Engineer: The target is flagellar assembly factor FliW from Chlamydiia: MKAVDELKQRRLFVVDPIKKAIDKKTGLKSDKVVHFSEGLPAFEEVKDFVLINNKEEAPFLWIQAVSMPELAFVAIDPFLICPDYRPEITETDLKSLKVNKKEDVLILSIVNMKDHKAKCITTNLVGVILINWKEKLGKQAIIKNHQSYSIKYAVN

The starting design is a 63-residue minibinder: QPITVRQFKDFMAERIKENLSKTPKEKYDFVVRFLKGQGMYKLAEEFKKNGGDPDFVINELSK

Computed backbone of the complex, before any changes:
């Protein structure tokens, strides 16, 4: 709930920041780039991502790799689909993101579909994406109370 | 505000459509890598078997 409200209120630019960064070929970081120092699973070498949150595409957003136009993850606000969601973030994860107040952490969950013919889309409520928007730091973290939630929670 | 499989597929298809102004090789590489990154391995293989035509993928996502 709160994380999505923060996104909605701040409104990420609709402009495609990846095209601008790629077109310049200089590798310049924009102020909107979030650094994932440990990368993401299966793509640990890719560190820099942007959030693309277009009003017309709500409730979905992209976590888009800066260096790879084809690498992007679909994400959603987990509180939107699981209103009683109560993720417990470890102190270690908060510290690694330089988070002083847990209100300052944005929580997103990656959305998947088993295949294009599936009647179900799911989201990972266990390994959530945490972003300190002030510091532009992000990571995927396993919540402390992971046994209470599913990596394939039904969205629809 | 219900969330539907249709919304998700449209979201995916629009991303592919935004990249159709590339060269044929670039379009092929983009679609294959994009679908694999989404875990849509079966659709990626069908794309290759269907001559690497991005419209095939867009049509499948419209179903």
């Amino acid at each position: 709930m709160k994380a999505v409200d923060e996104l909605k209120q701040r409104r990420l630019f609709v402009v495609d920041p990846i095209k601008k960064a790629i077109d310049k070929k200089t590798g310049l970081k924009s102020d909107k780039v979030v650094h994932f120092s440990e990368g993401l699973p299966a793509f640990e070498e890719v560190k820099d991502f942007v959030l693309i949150n277009n009003k017309e595409e709500a409730p979905f957003l992209w976590i888009q790799a800066v260096s790879m136009p084809e690498l992007a993850f679909v994400a959603i606000d987990p509180f939107l689909i699981c209103p009683d969601y109560r993720p417990e973030i470890t102190e270690t994860d908060l510290k690694s993101l330089k988070v002083n107040k847990k209100e300052d952490v944005l929580i997103l969950s990656i959305v998947n579909m088993k295949d294009h013919k599936a009647k179900c889309i799911t989201t990972n409520l266990v390994g959530v994406i945490l972003i300190n928007w002030k510091e532009k730091l992000g990571k995927q973290a396993i919540i402390k109370n992971h046994q209470s939630y599913s990596i394939k929670y039904a969205v629809n | 505000q219900p969330i539907t499989v249709r919304q998700f597929k449209d979201f995916m298809a629009e991303r592919i459509k935004e990249n159709l102004s590339k060269t044929p090789k670039e379009k092929y590489d983009f679609v294959v890598r994009f679908l694999k990154g989404q875990g849509m391995y079966k659709l990626a293989e069908e794309f290759k078997k269907n001559g690497g035509d991005p419209d095939f993928v867009i049509n499948e996502l419209s179903k």

Where does it sit?

Analyst: Binder helix 1 lies across a hydrophobic surface that includes target Phe60, Trp62, Val74 and Met113. Helix 2 meets target Pro69 and Glu70, while helices 3 and 4 reach target His116. All structures and outcomes here are predicted, not measured.

Engineer: Does p.Leu61Lys in the binder strengthen or weaken the complex?

Analyst: It greatly weakens the predicted complex. Binder Leu61 in helix 4 only grazes target His116, yet lysine leaves no reliable pose. The leucine may support the binder's own fold.

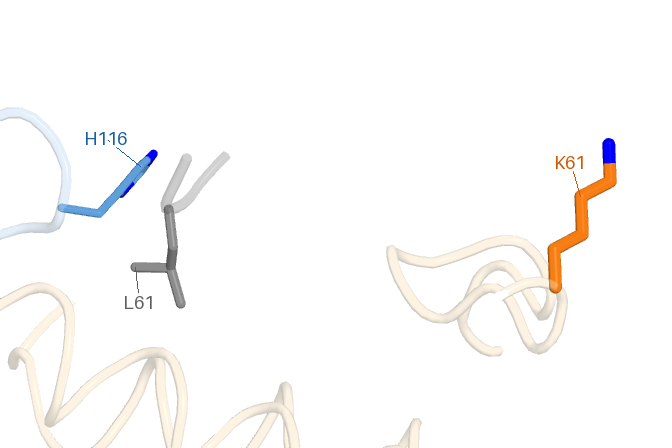
Replacement p.Leu61Lys is overlaid on the earlier pose near target His116, with the old side chain gray, the new orange and the target blue. Dashes in these pictures mark polar contacts in a single prediction; only those that persist from model to model count as bonds in the text.

Engineer: Can you tell me whether p.Phe11Glu improves or worsens binding?

Analyst: It improves predicted binding and gives us the current lead. In helix 1, phenylalanine contacts target Glu57, Phe60, Leu61, Trp62 and Val74. Glutamate keeps only Trp62 but hydrogen-bonds to it, which may offset the lost packing. Binder Gln7 also gains target Ala58 and Phe60, while binder Ile3 loses its contacts.

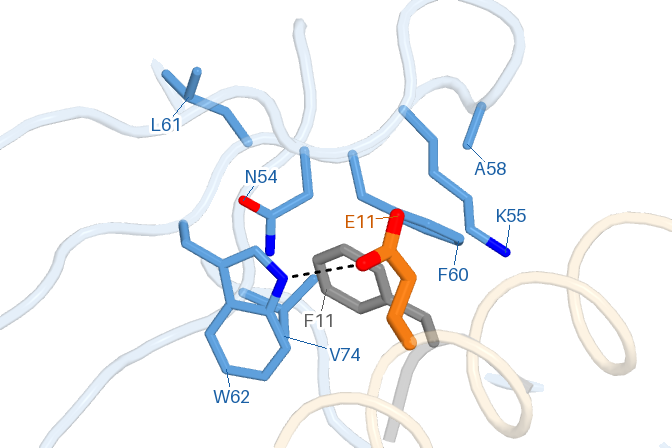
Replacement p.Phe11Glu is shown with target Phe60, Trp62 and Val74.

Engineer: How does p.Met12Leu alter the interaction?

Analyst: The modelled interaction is diminished, so methionine stays. Both side chains rest on target Trp62 from helix 1. Binder Gln7 loses target Ala58, but that alone is no clear explanation.

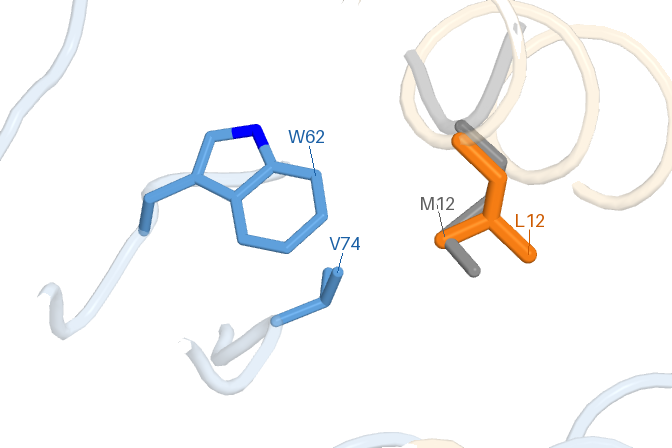
Replacement p.Met12Leu is shown with target Trp62 and Val74.

Engineer: Is p.Gly37Ala harmful or helpful to the complex?

Analyst: Harmful, in the prediction. This helix 2 glycine has no stable target contact, whereas alanine brushes target Glu70 through Phe73, and binder Gln7 again loses target Ala58. The added methyl may alter how this design sits.

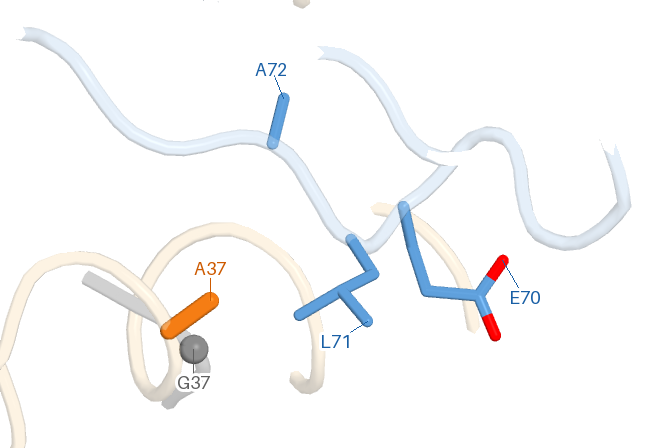
Replacement p.Gly37Ala appears beside target Glu70, Leu71 and Ala72.

Engineer: Say whether p.Glu18Phe/p.Glu46Ser hurts or helps binding.

Analyst: It hurts predicted binding badly. Position 18 in helix 1 has no lasting target contact either way, and serine in helix 3 gives up the glutamate's light contact with target His116 and Lys117. The pose shifts, and binder Arg15 hydrogen-bonds to the backbone of target Pro69. Neither replacement can be blamed alone.

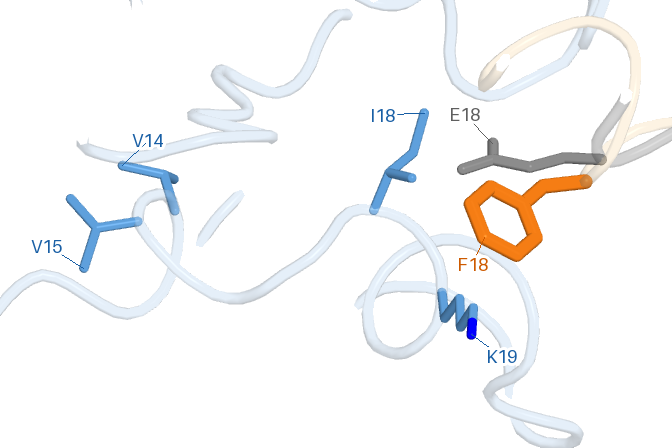
Replacement p.Glu18Phe is shown with target Val14, Val15, Ile18 and Lys19.

Engineer: I'm curious whether p.Phe30Glu holds the target more firmly than the current lead does.

Analyst: No, it is expected to hold far less firmly. Binder Phe30 in helix 2 lies against target Pro69 and Glu70, and with glutamate no dependable pose emerges. Losing the ring and putting a negative charge beside target Glu70 probably both count against it.

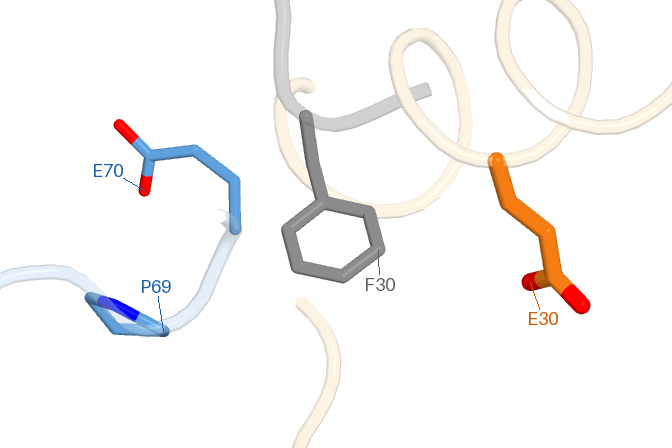
Replacement p.Phe30Glu is overlaid on the earlier pose beside target Pro69 and Glu70.

Engineer: Does p.Asn59Lys strengthen or weaken the complex?

Analyst: It sharply weakens the modelled complex. Binder Asn59 in helix 4 makes no consistent target contact, yet the lysine variant cannot be placed confidently. The contacts do not explain why.

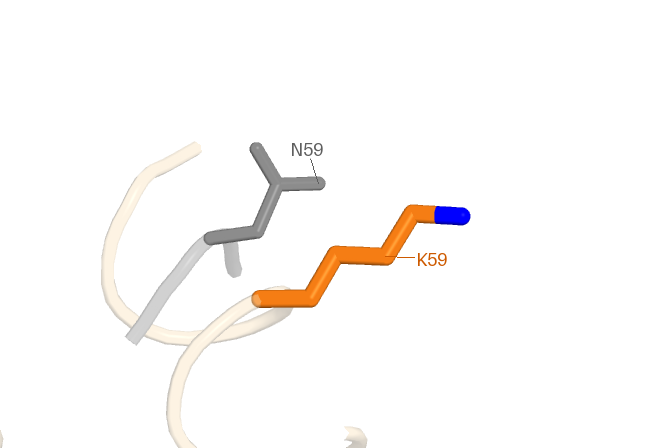
Replacement p.Asn59Lys is shown with no target residue close enough to draw.

Engineer: Does p.Met40Ile improve or worsen binding?

Analyst: Neither; the prediction looks neutral, and methionine stays. From a binder loop, it contacts target Met113 and His116. Isoleucine keeps only Met113, and binder Gln7 loses target Phe60. Hydrophobic contact with target Met113 may be enough here.

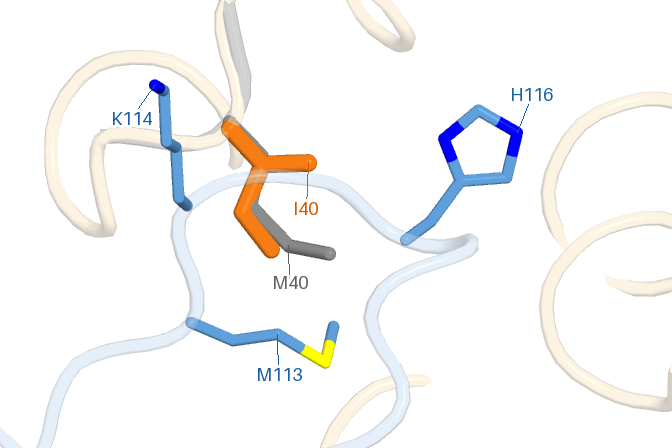
Replacement p.Met40Ile appears with target Met113, Lys114 and His116.

Engineer: How does p.Asp10Asn/p.Met12Leu alter the interaction?

Analyst: The predicted interaction is enhanced, and both helix 1 replacements join Glu11 in the current lead. Position 10 has no stable target contact before or after, and position 12 still meets target Trp62. Binder Lys9 gains packing against target His116, while binder Gln7 loses target Ala58. Since leucine alone fares worse, removing the neighbouring negative charge may make the difference, though no round tests asparagine by itself.

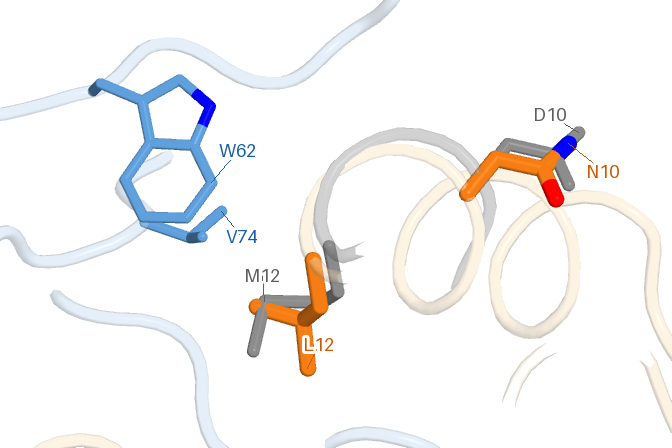
Replacements p.Asp10Asn/p.Met12Leu are shown with target Trp62 and Val74.

Engineer: Is p.Lys9Glu/p.Arg33Met harmful or helpful?

Analyst: Very harmful, as computed. In helix 1, Lys9 contacts target Met113 and His116 and hydrogen-bonds to the latter's backbone; glutamate trades all this for a salt bridge to target Lys119. In helix 2, methionine touches target Phe43 and Glu70 but loses arginine's salt bridge to Glu70. Binder Ile3 regains contacts, while binder Val5 and Glu11 lose some packing. Either lost positive side chain could be responsible.

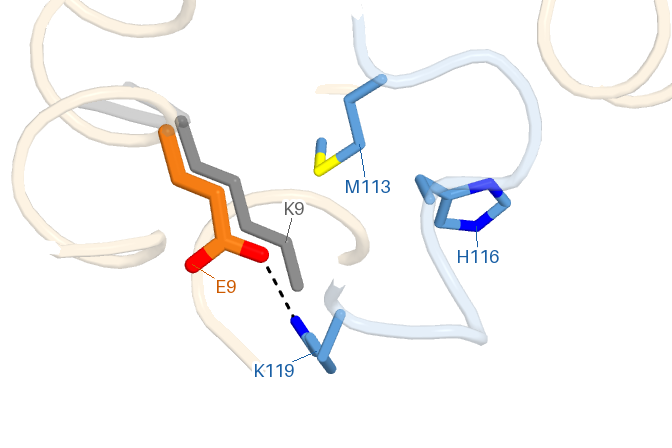
Replacement p.Lys9Glu appears with target Met113, His116 and Lys119.

Engineer: Does p.Glu11Met hurt or help binding?

Analyst: It helps predicted binding and is carried into the current lead. Methionine gives up glutamate's hydrogen bond to target Trp62 but lies against target Glu57, Phe60, Trp62 and Val74. Binder Gln7 gains target Glu57, and binder Phe8 exchanges target Phe60 for Asn112. A flexible chain may fit here better than the original ring, with methionine suiting the largely nonpolar surroundings better than glutamate.

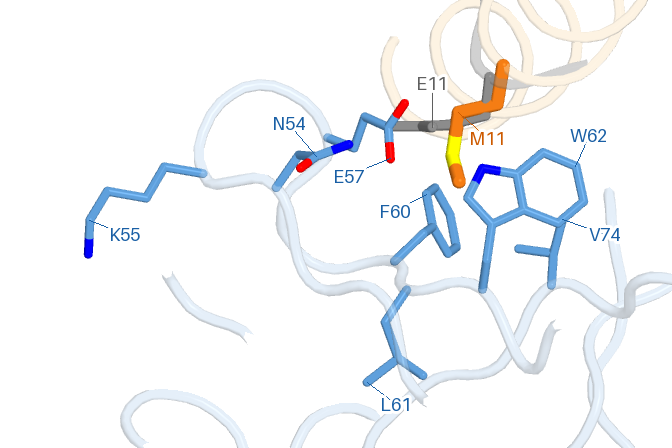
Replacement p.Glu11Met is shown with target Glu57, Phe60, Trp62 and Val74.

Engineer: On this background, does p.Gly37Ala leave the target bound more firmly?

Analyst: No, about as firmly in the prediction, so glycine stays. Glycine now grazes target Phe73, and alanine adds faint contacts with target Phe43, Glu70 and Leu71. The methyl's earlier cost seems to depend on the surrounding sequence.

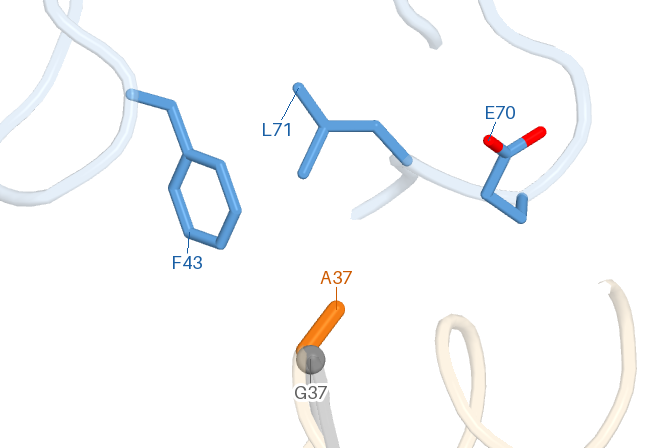
Replacement p.Gly37Ala appears beside target Phe43, Glu70 and Leu71.

Engineer: Does p.Asn19Arg strengthen or weaken the complex?

Analyst: It weakens the predicted complex severely. Both side chains only skim target Pro69 from helix 1, so the contacts leave this loss unexplained.

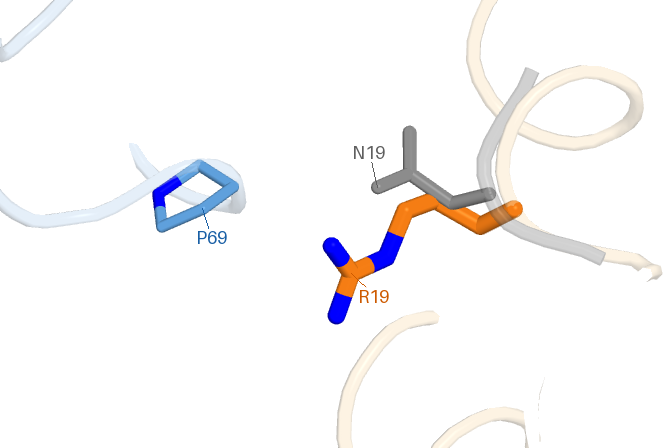
Replacement p.Asn19Arg is shown near target Pro69.

Engineer: Can you tell me whether p.Ala44Leu improves or worsens binding?

Analyst: Neither; modelled binding is about the same, and alanine stays. Neither residue contacts the target consistently from helix 3. Elsewhere, binder Lys42 meets target Asp115, and target His116 gains a hydrogen bond from binder Glu46 and packing from binder Glu60, without evident benefit.

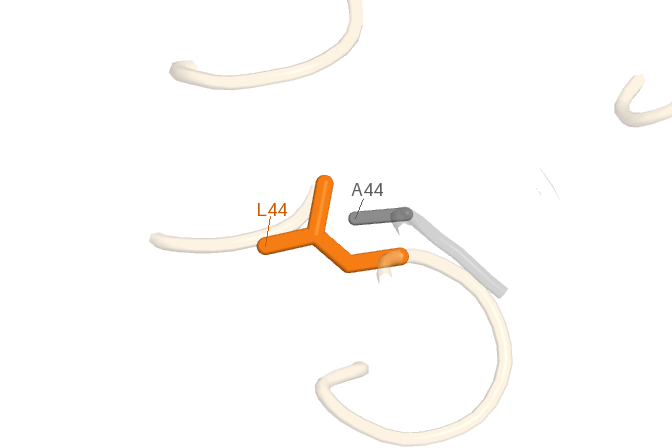
Replacement p.Ala44Leu appears with no target residue near enough to draw.

Engineer: How does p.Glu46Met alter the interaction?

Analyst: The predicted interaction is essentially unaltered, so the current lead stands. Methionine in helix 3 settles against target His116, which glutamate only brushes. Binder Met40 gains target Asp115, but binder Phe8 loses target Asn112. Extra packing on this target loop appears to add little.

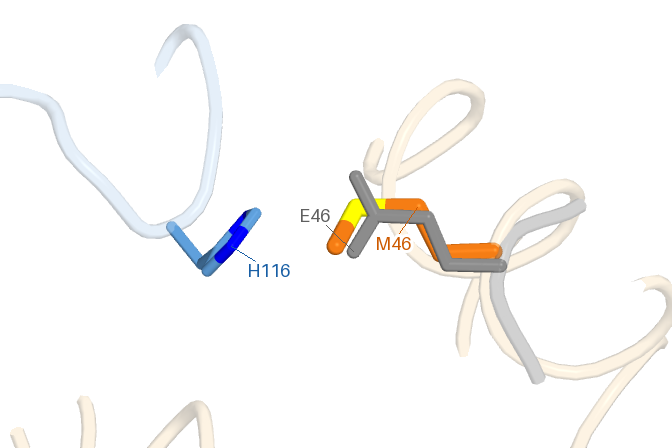
Replacement p.Glu46Met is shown beside target His116.

Engineer: Is p.Thr4Glu harmful or helpful?

Analyst: Neither; it is computed to be roughly neutral and is not kept. Threonine, early in helix 1, contacts target Phe60, Val155 and Asn156. Glutamate retains only Asn156, which binder Pro2 now also meets, perhaps compensating.

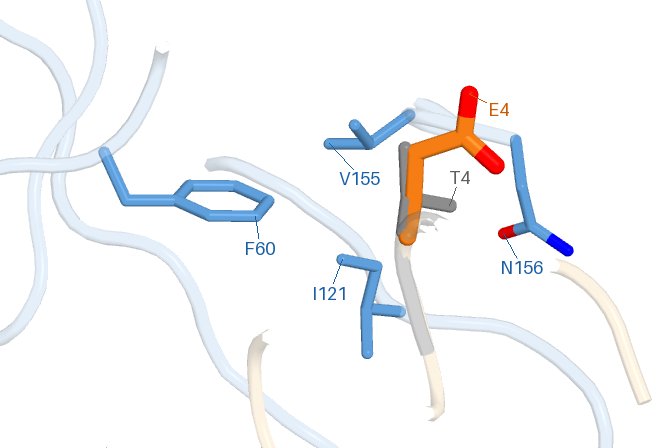
Replacement p.Thr4Glu appears with target Phe60, Ile121, Val155 and Asn156.

Engineer: Which design is best overall?

Analyst: The one carrying p.Asp10Asn/p.Phe11Met/p.Met12Leu, predicted to be far better than the start: QPITVRQFKNMLAERIKENLSKTPKEKYDFVVRFLKGQGMYKLAEEFKKNGGDPDFVINELSK

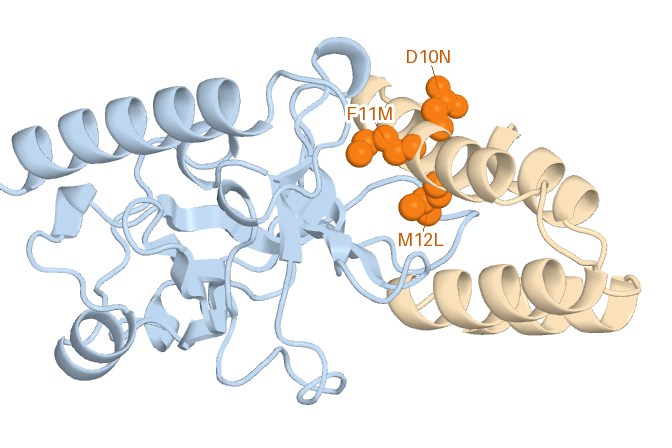
The whole final complex shows the target in pale blue and the binder in pale orange, with side chains that differ from the start as orange spheres.

Engineer: What does this target want from a binder?

Analyst: The predictions favor a hydrophobic face on helix 1: Phe8 against target Val74, Met113 and Ile121, and a flexible Met11 against target Phe60 and Trp62. Binder Leu12 is favored only alongside neutral Asn10. On helix 2, aromatic Phe30 and Phe34 cover target Pro69, Glu70 and Trp62, while loop position 40 accepts methionine or isoleucine against target Met113.

Around that packing, the favored design keeps a salt bridge from binder Arg33 to target Glu70. Binder Lys9, Arg15 and Gln38 hydrogen-bond to target His116, Gln64 and Ala72, respectively.

The predictions argue against an acid at binder position 30, removing the positive charges at 9 and 33 together, and pairing Phe18 with Ser46. They also disfavor arginine at 19 and lysine at 59 or 61, even though those positions have little or no contact with the target.